# A nanobody against ribosomal RNA small subunit methyltransferase D

The starting design was a 125-residue nanobody set against one face of the bacterial ribosomal RNA small subunit methyltransferase D. All structures and effects described here were computed, not measured in experiments.

Target: MGKLRIIAGRWKRRTLRFPEGAGVRPTPDRVRETLFNWLAPRLPGARCLDLFAGSGALGFEAASRGASEVVLVEQSARLARWLRETASALGAEAVRVVQADALAWLQGFPAERYDIVFIDPPFARGELLEGACRRLHEGGWLAPGALVYLECAAPESALALPEGWRVPRSGKAGGVRYYLAAPSACG

Starting nanobody: QVQLVESGGGSVQAGGSLRLSCAASGSISSFKAVGWFRQAPGKEREGVAALSTRLKLTYYADSVKGRFTVSLDNAKNTVYLQMNSLKPEDTALYYCAASDSRYFSGIREEVYNYWGQGTQVTVSA

Predicted complex (target, then binder):
């Protein structure tokens, strides 16, 4: 069992224990603190999408800090079950868990557009990150002013992001590079 | 509660066209999405086409893209599936479905809570 601590909000300092497995690694606490400080003005009432939920570190933190809706997408049946049990134990009514392959799930369209999307694919697989960005952009998933969190090993210059996307914020902590992208308003 | 009734199925030769209709007993615009699914004999049911009622986004399975068109007539409270250039592989039982879920990808059948009984489409070579 791995260990994850919620940093702030409704479940501040709650410890969650998640099933360990290949590719399941929570975003480091320092990175999550930085990210959620950047997101703080946007989080209350936000609709959030965690495309590669894993342990749920990003999605549960968003819900704890006042997101109105958080969808956790997870391909692993074991992790998806654990995410649902954890959401129930927390009383996290804003959280929904979808067991699906993230890229396949994005082939459709959303019920509502998302304000904040987290993309942290397992093993820093760049093709999953770039594919998700492309489908979010082209499939109408993003609300005006949406922000997209990207976690990967690649430098910004190597990211194949959709046309018009900007990266106003970025950072590096340990072996983790992370970016906050601002998609263009699509016309 | 809300009932969905499909019509317009039938037999047609390859290359032909059919238009399926799905009438709703309640206001169809109250749903978040409406869609068409199909199930061929011995196969799992699959999403064919779907439409967001509010966002006006559409989805089409790759196998039907360019040939099928989903549309909504709010005045008639009816969803349509125009099927052109039909192939024998399109032979299936076609279901209309609707969702009021806020947490969906528009083609995932598990988020569709309202289903019709289906209408048969048969395409002969």
């Amino acid at each position: 069992m791995g260990k994850l601590r919620i940093i702030a909000g409704r479940w501040k300092r709650r410890t969650l224990r998640f099933p360990e497995g290949a590719g399941v690694r929570p975003t480091p606490d320092r990175v999550r603190e930085t990210l959620f400080n950047w997101l703080a003005p946007r989080l209350p009432g936000a609709r959030c999408l965690d495309l590669f939920a894993g342990s749920g570190a990003l999605g549960f933190e968003a819900a704890s800090r006042g997101a109105s809706e958080v969808v956790l997408v997870e391909q692993s049946a074991r992790l998806a079950r654990w995410l649902r049990e954890t959401a129930s134990a927390l009383g996290a009514e804003a959280v929904r868990v979808v067991q699906a392959d993230a890229l396949a799930w994005l082939q459709g369209f959303p019920a509502e557009r998302y304000d904040i999307v987290f993309i942290d694919p397992p093993f820093a697989r760049g093709e999953l990150l770039e594919g998700a960005c492309r489908r979010l952009h082209e499939g109408g998933w993003l609300a005006p002013g949406a922000l997209v969190y990207l976690e990967c090993a690649a430098p910004e210059s190597a990211l194949a992001l959709p046309e018009g996307w900007r990266v106003p914020r970025s950072g590096k902590a340990g072996g983790v590079r992370y970016y906050l992208a601002a998609p263009s308003a699509c016309g | 509660q809300v009932q969905l009734v499909e019509s317009g199925g039938g037999s047609v030769q390859a290359g032909g066209s059919l238009r399926l209709s799905c009438a709703a007993s309640g206001s169809i615009s109250s749903f978040k999405a409406v869609g068409w699914f199909r199930q061929a004999p011995g196969k799992e049911r699959e999403g064919v086409a779907a439409l967001s009622t509010r966002l006006k986004l559409t989805y089409y399975a790759d196998s039907v893209k360019g040939r099928f068109t989903v549309s909504l007539d709010n005045a008639k409270n009816t969803v349509y599936l125009q099927m052109n250039s039909l192939k024998p592989e399109d032979t299936a039982l076609y279901y209309c479905a609707a969702s009021d879920s806020r947490y969906f990808s528009g083609i995932r059948e598990e988020v569709y809570n309202y289903w019709g009984q289906g209408t048969q489409v048969t395409v002969s070579a």

Numbering is sequential along each chain, not by an antibody scheme. The binder's Ala33, Ala50, Ser52, Leu57 and Tyr59 gathered around Phe109 in a target loop, while its Lys32 and Arg54 paired with that loop's Glu112. CDR3 stretched from the target's Trp105, in a helix, to strands bearing Glu69, Val71 and Arg96.

## CDR3 along the helix and strands

The first mutant changed the binder's Phe104 to Met and Gly106 to Asn. The phenylalanine had lain against target Phe109, Pro110 and Ala111, and the glycine had made a backbone hydrogen bond with Phe109. This form was predicted to grip about as tightly as the start, which remained the current lead. Met104 packed on target Trp105 instead, perhaps compensating, while Asn106 only grazed the surface.

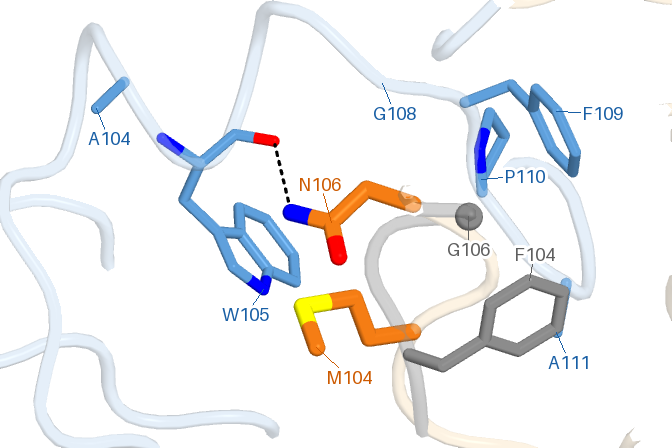
Phe104 to Met and Gly106 to Asn near target Trp105 and Phe109, with old side chains gray, new ones orange and target residues blue. Each close-up shows one of several predicted models, with close polar atoms joined by dashes; the text follows the consensus of the predictions, so the two can differ.

Next came Tyr103 to Thr, removing a binder ring that rested on target Glu69, Val71 and Arg96. The modelled grip neither tightened nor loosened appreciably, and the lead stayed. Threonine packed on Arg96 and Val98, suggesting that a small side chain sufficed.

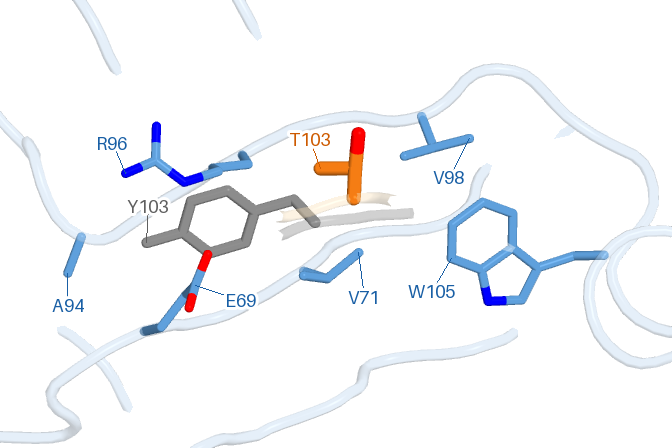
Tyr103 to Thr beside target Glu69, Val71, Arg96 and Val98.

The same tyrosine was then changed to His. The computed interaction was roughly preserved, again leaving the lead in place. Histidine merely brushed target Ala111, so the tyrosine's packing seemed dispensable.

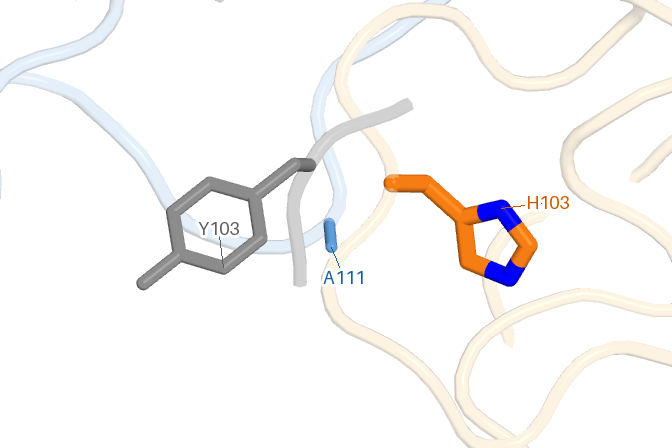
Tyr103 to His near target Ala111, with the old binder laid onto the new pose.

Ile107 to His altered a binder residue with no steady target contact. This mutant was predicted to bind better and became the current lead. Histidine packed on target Trp105, Gln107 and Gly108 and hydrogen-bonded to the backbone of target Ala104 and Gly108. A ring able to both pack and bond probably suited this helix end.

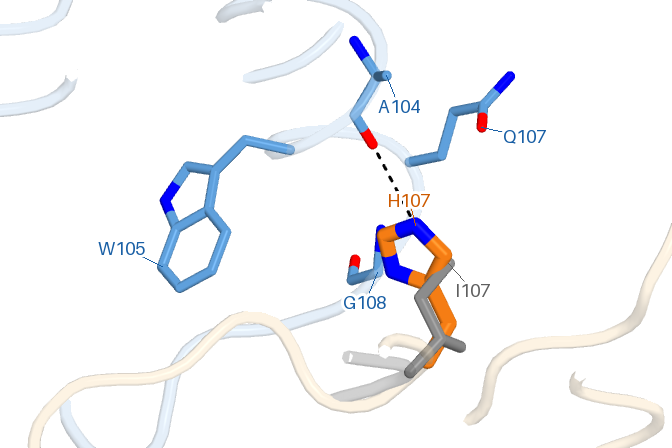
Ile107 to His beside target Ala104, Trp105, Gln107 and Gly108.

Arg102 to Lys was paired with His107 to Arg, changing that histidine and the binder's salt-bridge partner for target Glu69. This form was expected to grip less tightly and was dropped. Lysine kept the bridge, but Arg107 made only a hydrogen bond to target Gln107. Losing the histidine's contacts was the likelier cause, though neither substitution was tested alone.

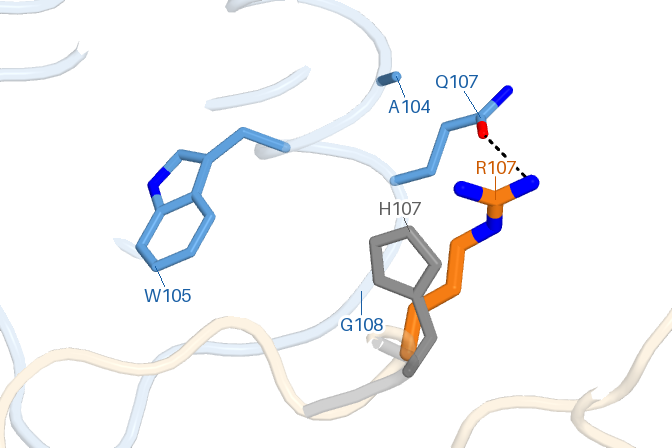
His107 to Arg near target Ala104, Trp105, Gln107 and Gly108.

## CDR2 and the surroundings of target Phe109

Leu51 to Ala came with Leu57 to Phe. The binder's Leu51 had scarcely reached target Phe109, whereas Leu57 packed on it and on Gly140. The predicted grip loosened greatly, and the pair was discarded. No reliable pose emerged, so crowding by the ring or lost support within CDR2 remained guesses.

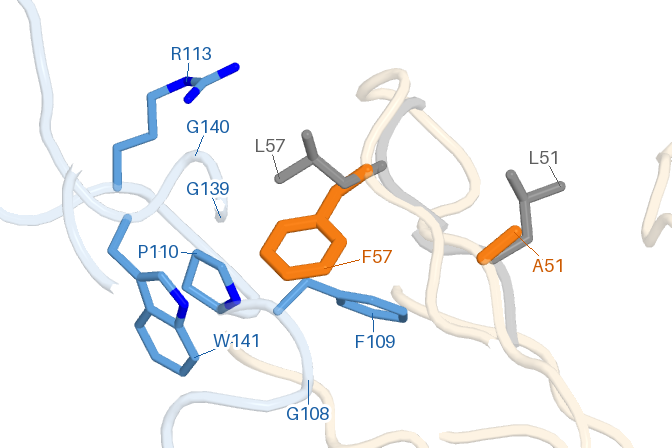
Leu57 to Phe and Leu51 to Ala near target Phe109 and Gly140, with the mutant laid onto the earlier pose.

Gly106 to Ala added a methyl group where the binder's backbone bonded to target Phe109. The modelled interaction was weakened, so glycine stayed. The bond survived and alanine even packed on Phe109, leaving the loss unexplained by contacts.

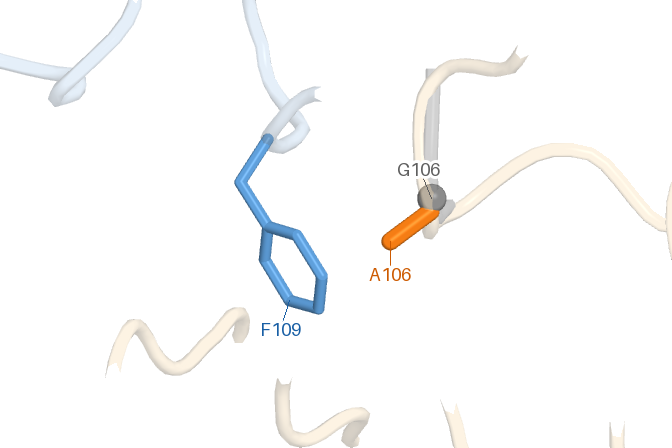
Gly106 to Ala beside target Phe109.

Ser52 to Asn was combined with Tyr103 to Thr. The binder's serine had packed on target Phe109, and its tyrosine on Glu69, Val71 and Arg96, with a hydrogen bond to Glu69. Carrying both, the nanobody was predicted to bind better and became the current lead. Asn52 kept the packing and added hydrogen bonds to the backbone of target Pro110 and Ala111, while Thr103 retained the Glu69 bond. Threonine alone had been neutral in the starting design, which pointed to the amide's longer reach without proving it.

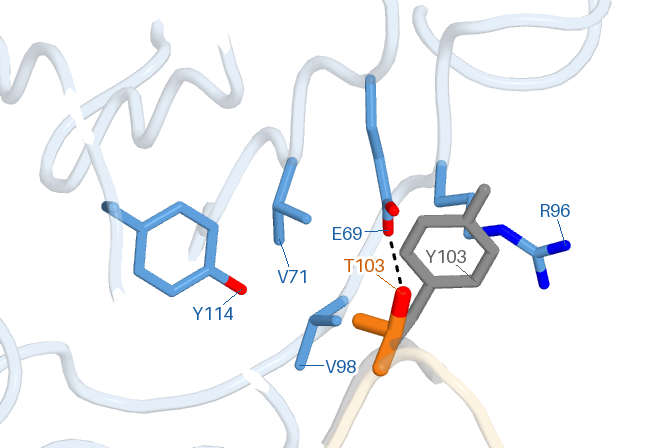
Tyr103 to Thr beside target Glu69, Val71, Arg96 and Val98.

Leu51 to Tyr enlarged a binder residue at the very margin of target Phe109. This form was computed to grip less tightly and was not kept. Tyrosine made no closer contact, and the binder's Leu57 lost its packing on target Pro110, hinting at a shift in CDR2.

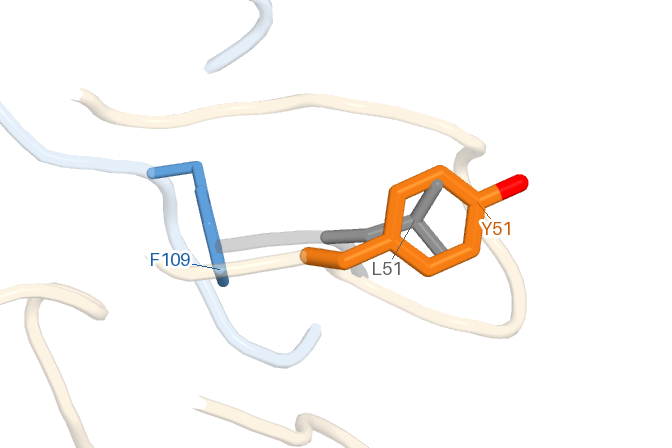
Leu51 to Tyr near target Phe109.

Tyr59 to Ala removed a binder ring that lay against target Phe109. The predicted grip loosened sharply, and tyrosine was retained. Alanine still touched Phe109, but the binder's His107 lost its hold on target Ala104 and Trp105, and Thr103 its bond to Glu69. The ring may have braced the wider interface.

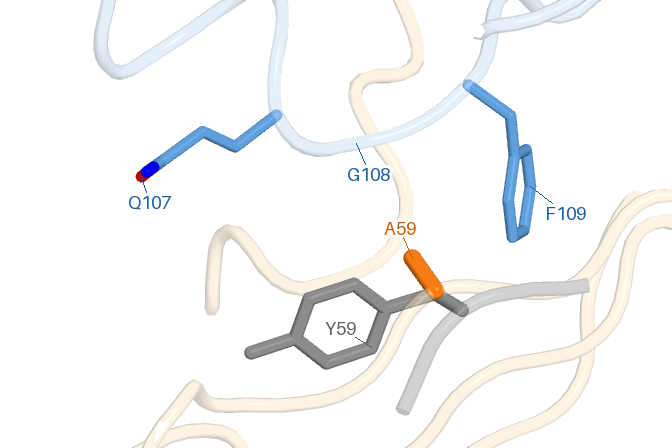
Tyr59 to Ala near target Gln107, Gly108 and Phe109.

Ala50 to Pro changed another binder neighbour of target Phe109. The computed interaction was weakened, and the lead stood. Proline still packed there, so contacts offered no explanation, though it may have strained the binder's backbone.

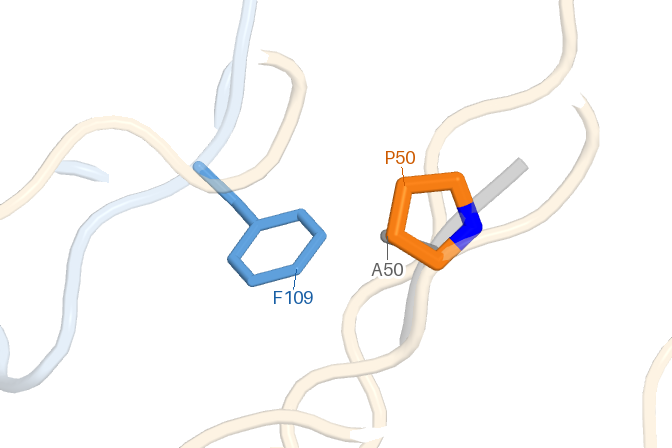
Ala50 to Pro beside target Phe109.

## CDR3, CDR1 and the target loop

Arg102 to Leu took away the binder charge that paired with target Glu69 while lying close to the similarly charged Arg47. This mutant was predicted to bind worse than the current lead and was set aside. Leucine packed on target Phe109 and Ala111 instead, apparently a poor exchange for the salt bridge.

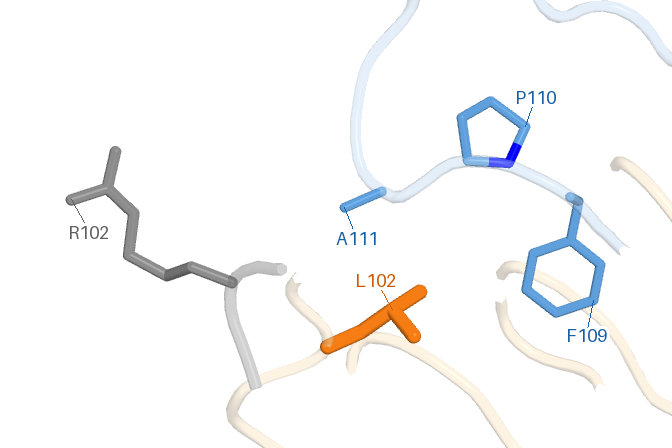
Arg102 to Leu near target Phe109, Pro110 and Ala111, with the old binder laid onto the new pose.

Phe104 to Arg replaced the binder ring covering target Phe109, Pro110 and Ala111. This form was expected to grip far less tightly and was dropped. Its pose was uncertain, but a charge would plausibly be unwelcome on that nonpolar patch.

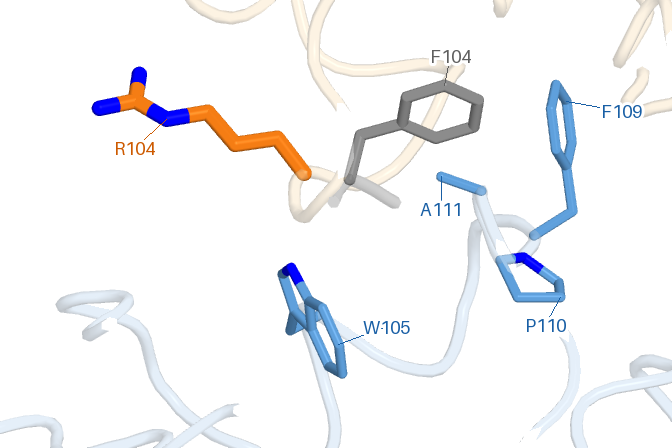
Phe104 to Arg near target Trp105, Phe109, Pro110 and Ala111.

Asn52 to Asp and Phe104 to Ser changed both that ring and the binder amide bonded to the backbone of target Pro110 and Ala111. The modelled grip loosened greatly, and neither was kept. No dependable pose resulted. Aspartate cannot donate side-chain hydrogen bonds as asparagine does, and serine is polar, so either could have contributed.

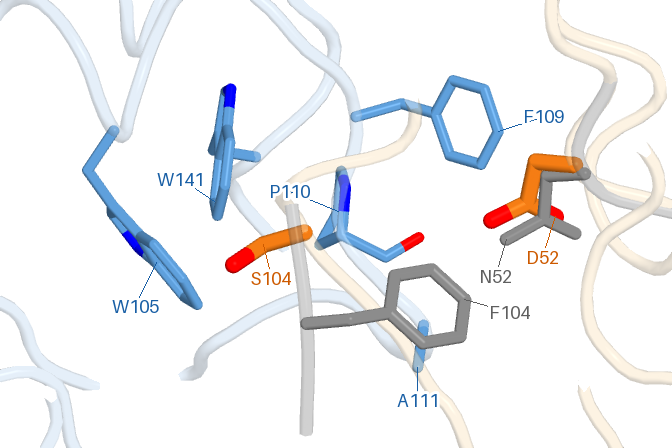
Phe104 to Ser and Asn52 to Asp near target Phe109, Pro110 and Ala111, with the mutant laid onto the earlier pose.

Lys32 to Arg accompanied Phe104 to Tyr, altering the binder's salt bridge to target Glu112 and its ring over Phe109 to Ala111. The predicted interaction was much weakened, leaving the lead unchanged. Arginine kept the bridge, while tyrosine only skimmed the target. The added hydroxyl was therefore the suspect, although it was not isolated.

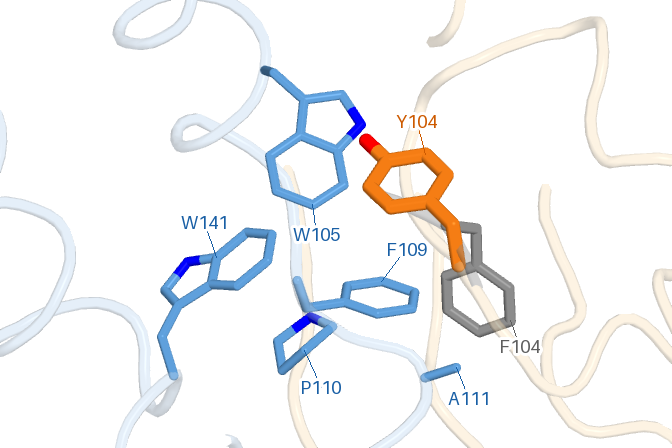
Phe104 to Tyr near target Trp105, Phe109, Ala111 and Trp141.

The same two binder residues, with the same contacts, were then changed differently: Lys32 to Tyr and Phe104 to Ala. This mutant was predicted to bind better and became the current lead. Tyr32 packed on target Ala111 and Glu112 and hydrogen-bonded to Glu112, while the binder's Ala104 formed a backbone hydrogen bond with Ala111. The smaller side chain may have let the backbones meet as tyrosine took over some packing, but credit could not be divided.

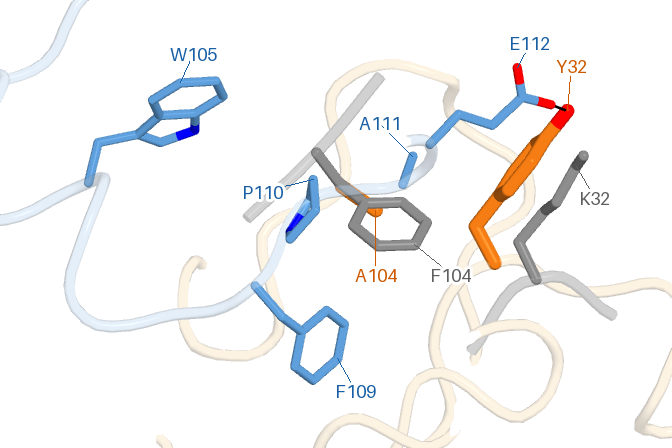
Phe104 to Ala and Lys32 to Tyr beside target Phe109, Pro110, Ala111 and Glu112.

Gly106 to Ile put a branched side chain on a binder residue that by now only brushed target Phe109. This form was computed to grip far less tightly and was discarded, with no trustworthy pose. Asparagine had been tolerated here alongside Met104, so size alone was an unlikely explanation. The loop may have needed a backbone shape that glycine and asparagine adopt more readily than alanine or isoleucine.

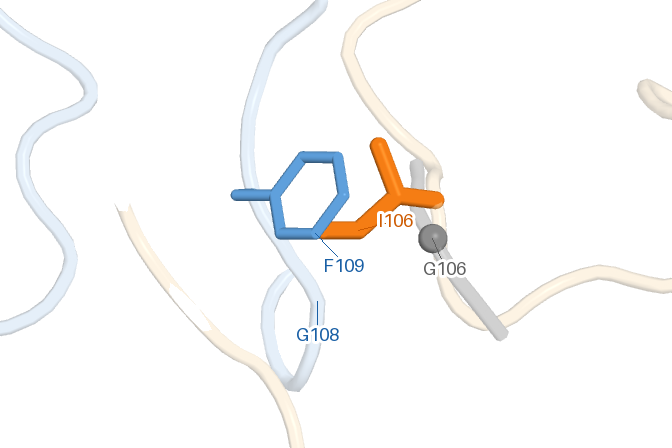
Gly106 to Ile near target Gly108 and Phe109, with the mutant laid onto the earlier pose.

## The interface as a whole

The best design carried Lys32 to Tyr, Ser52 to Asn, Tyr103 to Thr, Phe104 to Ala and Ile107 to His. It was predicted to bind far better than the start, with a confidently modelled interface.

Final nanobody: QVQLVESGGGSVQAGGSLRLSCAASGSISSFYAVGWFRQAPGKEREGVAALNTRLKLTYYADSVKGRFTVSLDNAKNTVYLQMNSLKPEDTALYYCAASDSRTASGHREEVYNYWGQGTQVTVSA

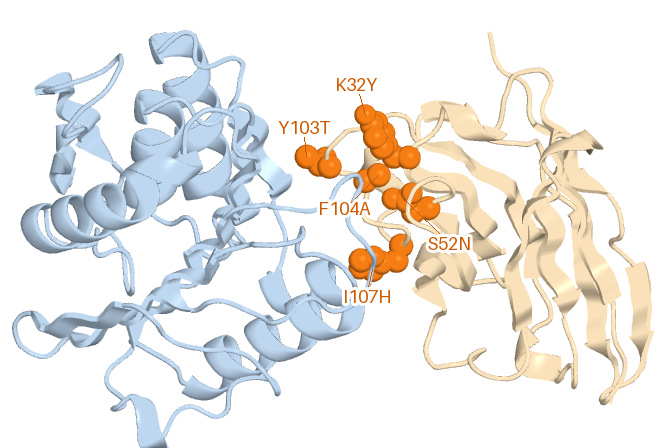
The whole final complex, with the target pale blue, the binder pale orange and side chains differing from the start as orange spheres.

The predictions favored enclosing target Phe109 with the binder's Ala33, Ala50, Leu57 and aromatic Tyr59, with Leu51 left intact. They also favored hydrogen bonds to exposed target backbone, from the binder's Asn52 and Ala104 along the loop and His107 at the helix end. Arginine suited binder position 102, opposite target Glu69, while a neutral tyrosine at 32 could serve target Glu112. Position 103 was permissive.

In the binder, the predictions argued against shrinking Tyr59, proline at 50, tyrosine at 51, leucine at 102, and alanine or isoleucine at 106. Position 104 fared best when nonpolar: arginine was disfavored there, as were the pairs containing serine or tyrosine.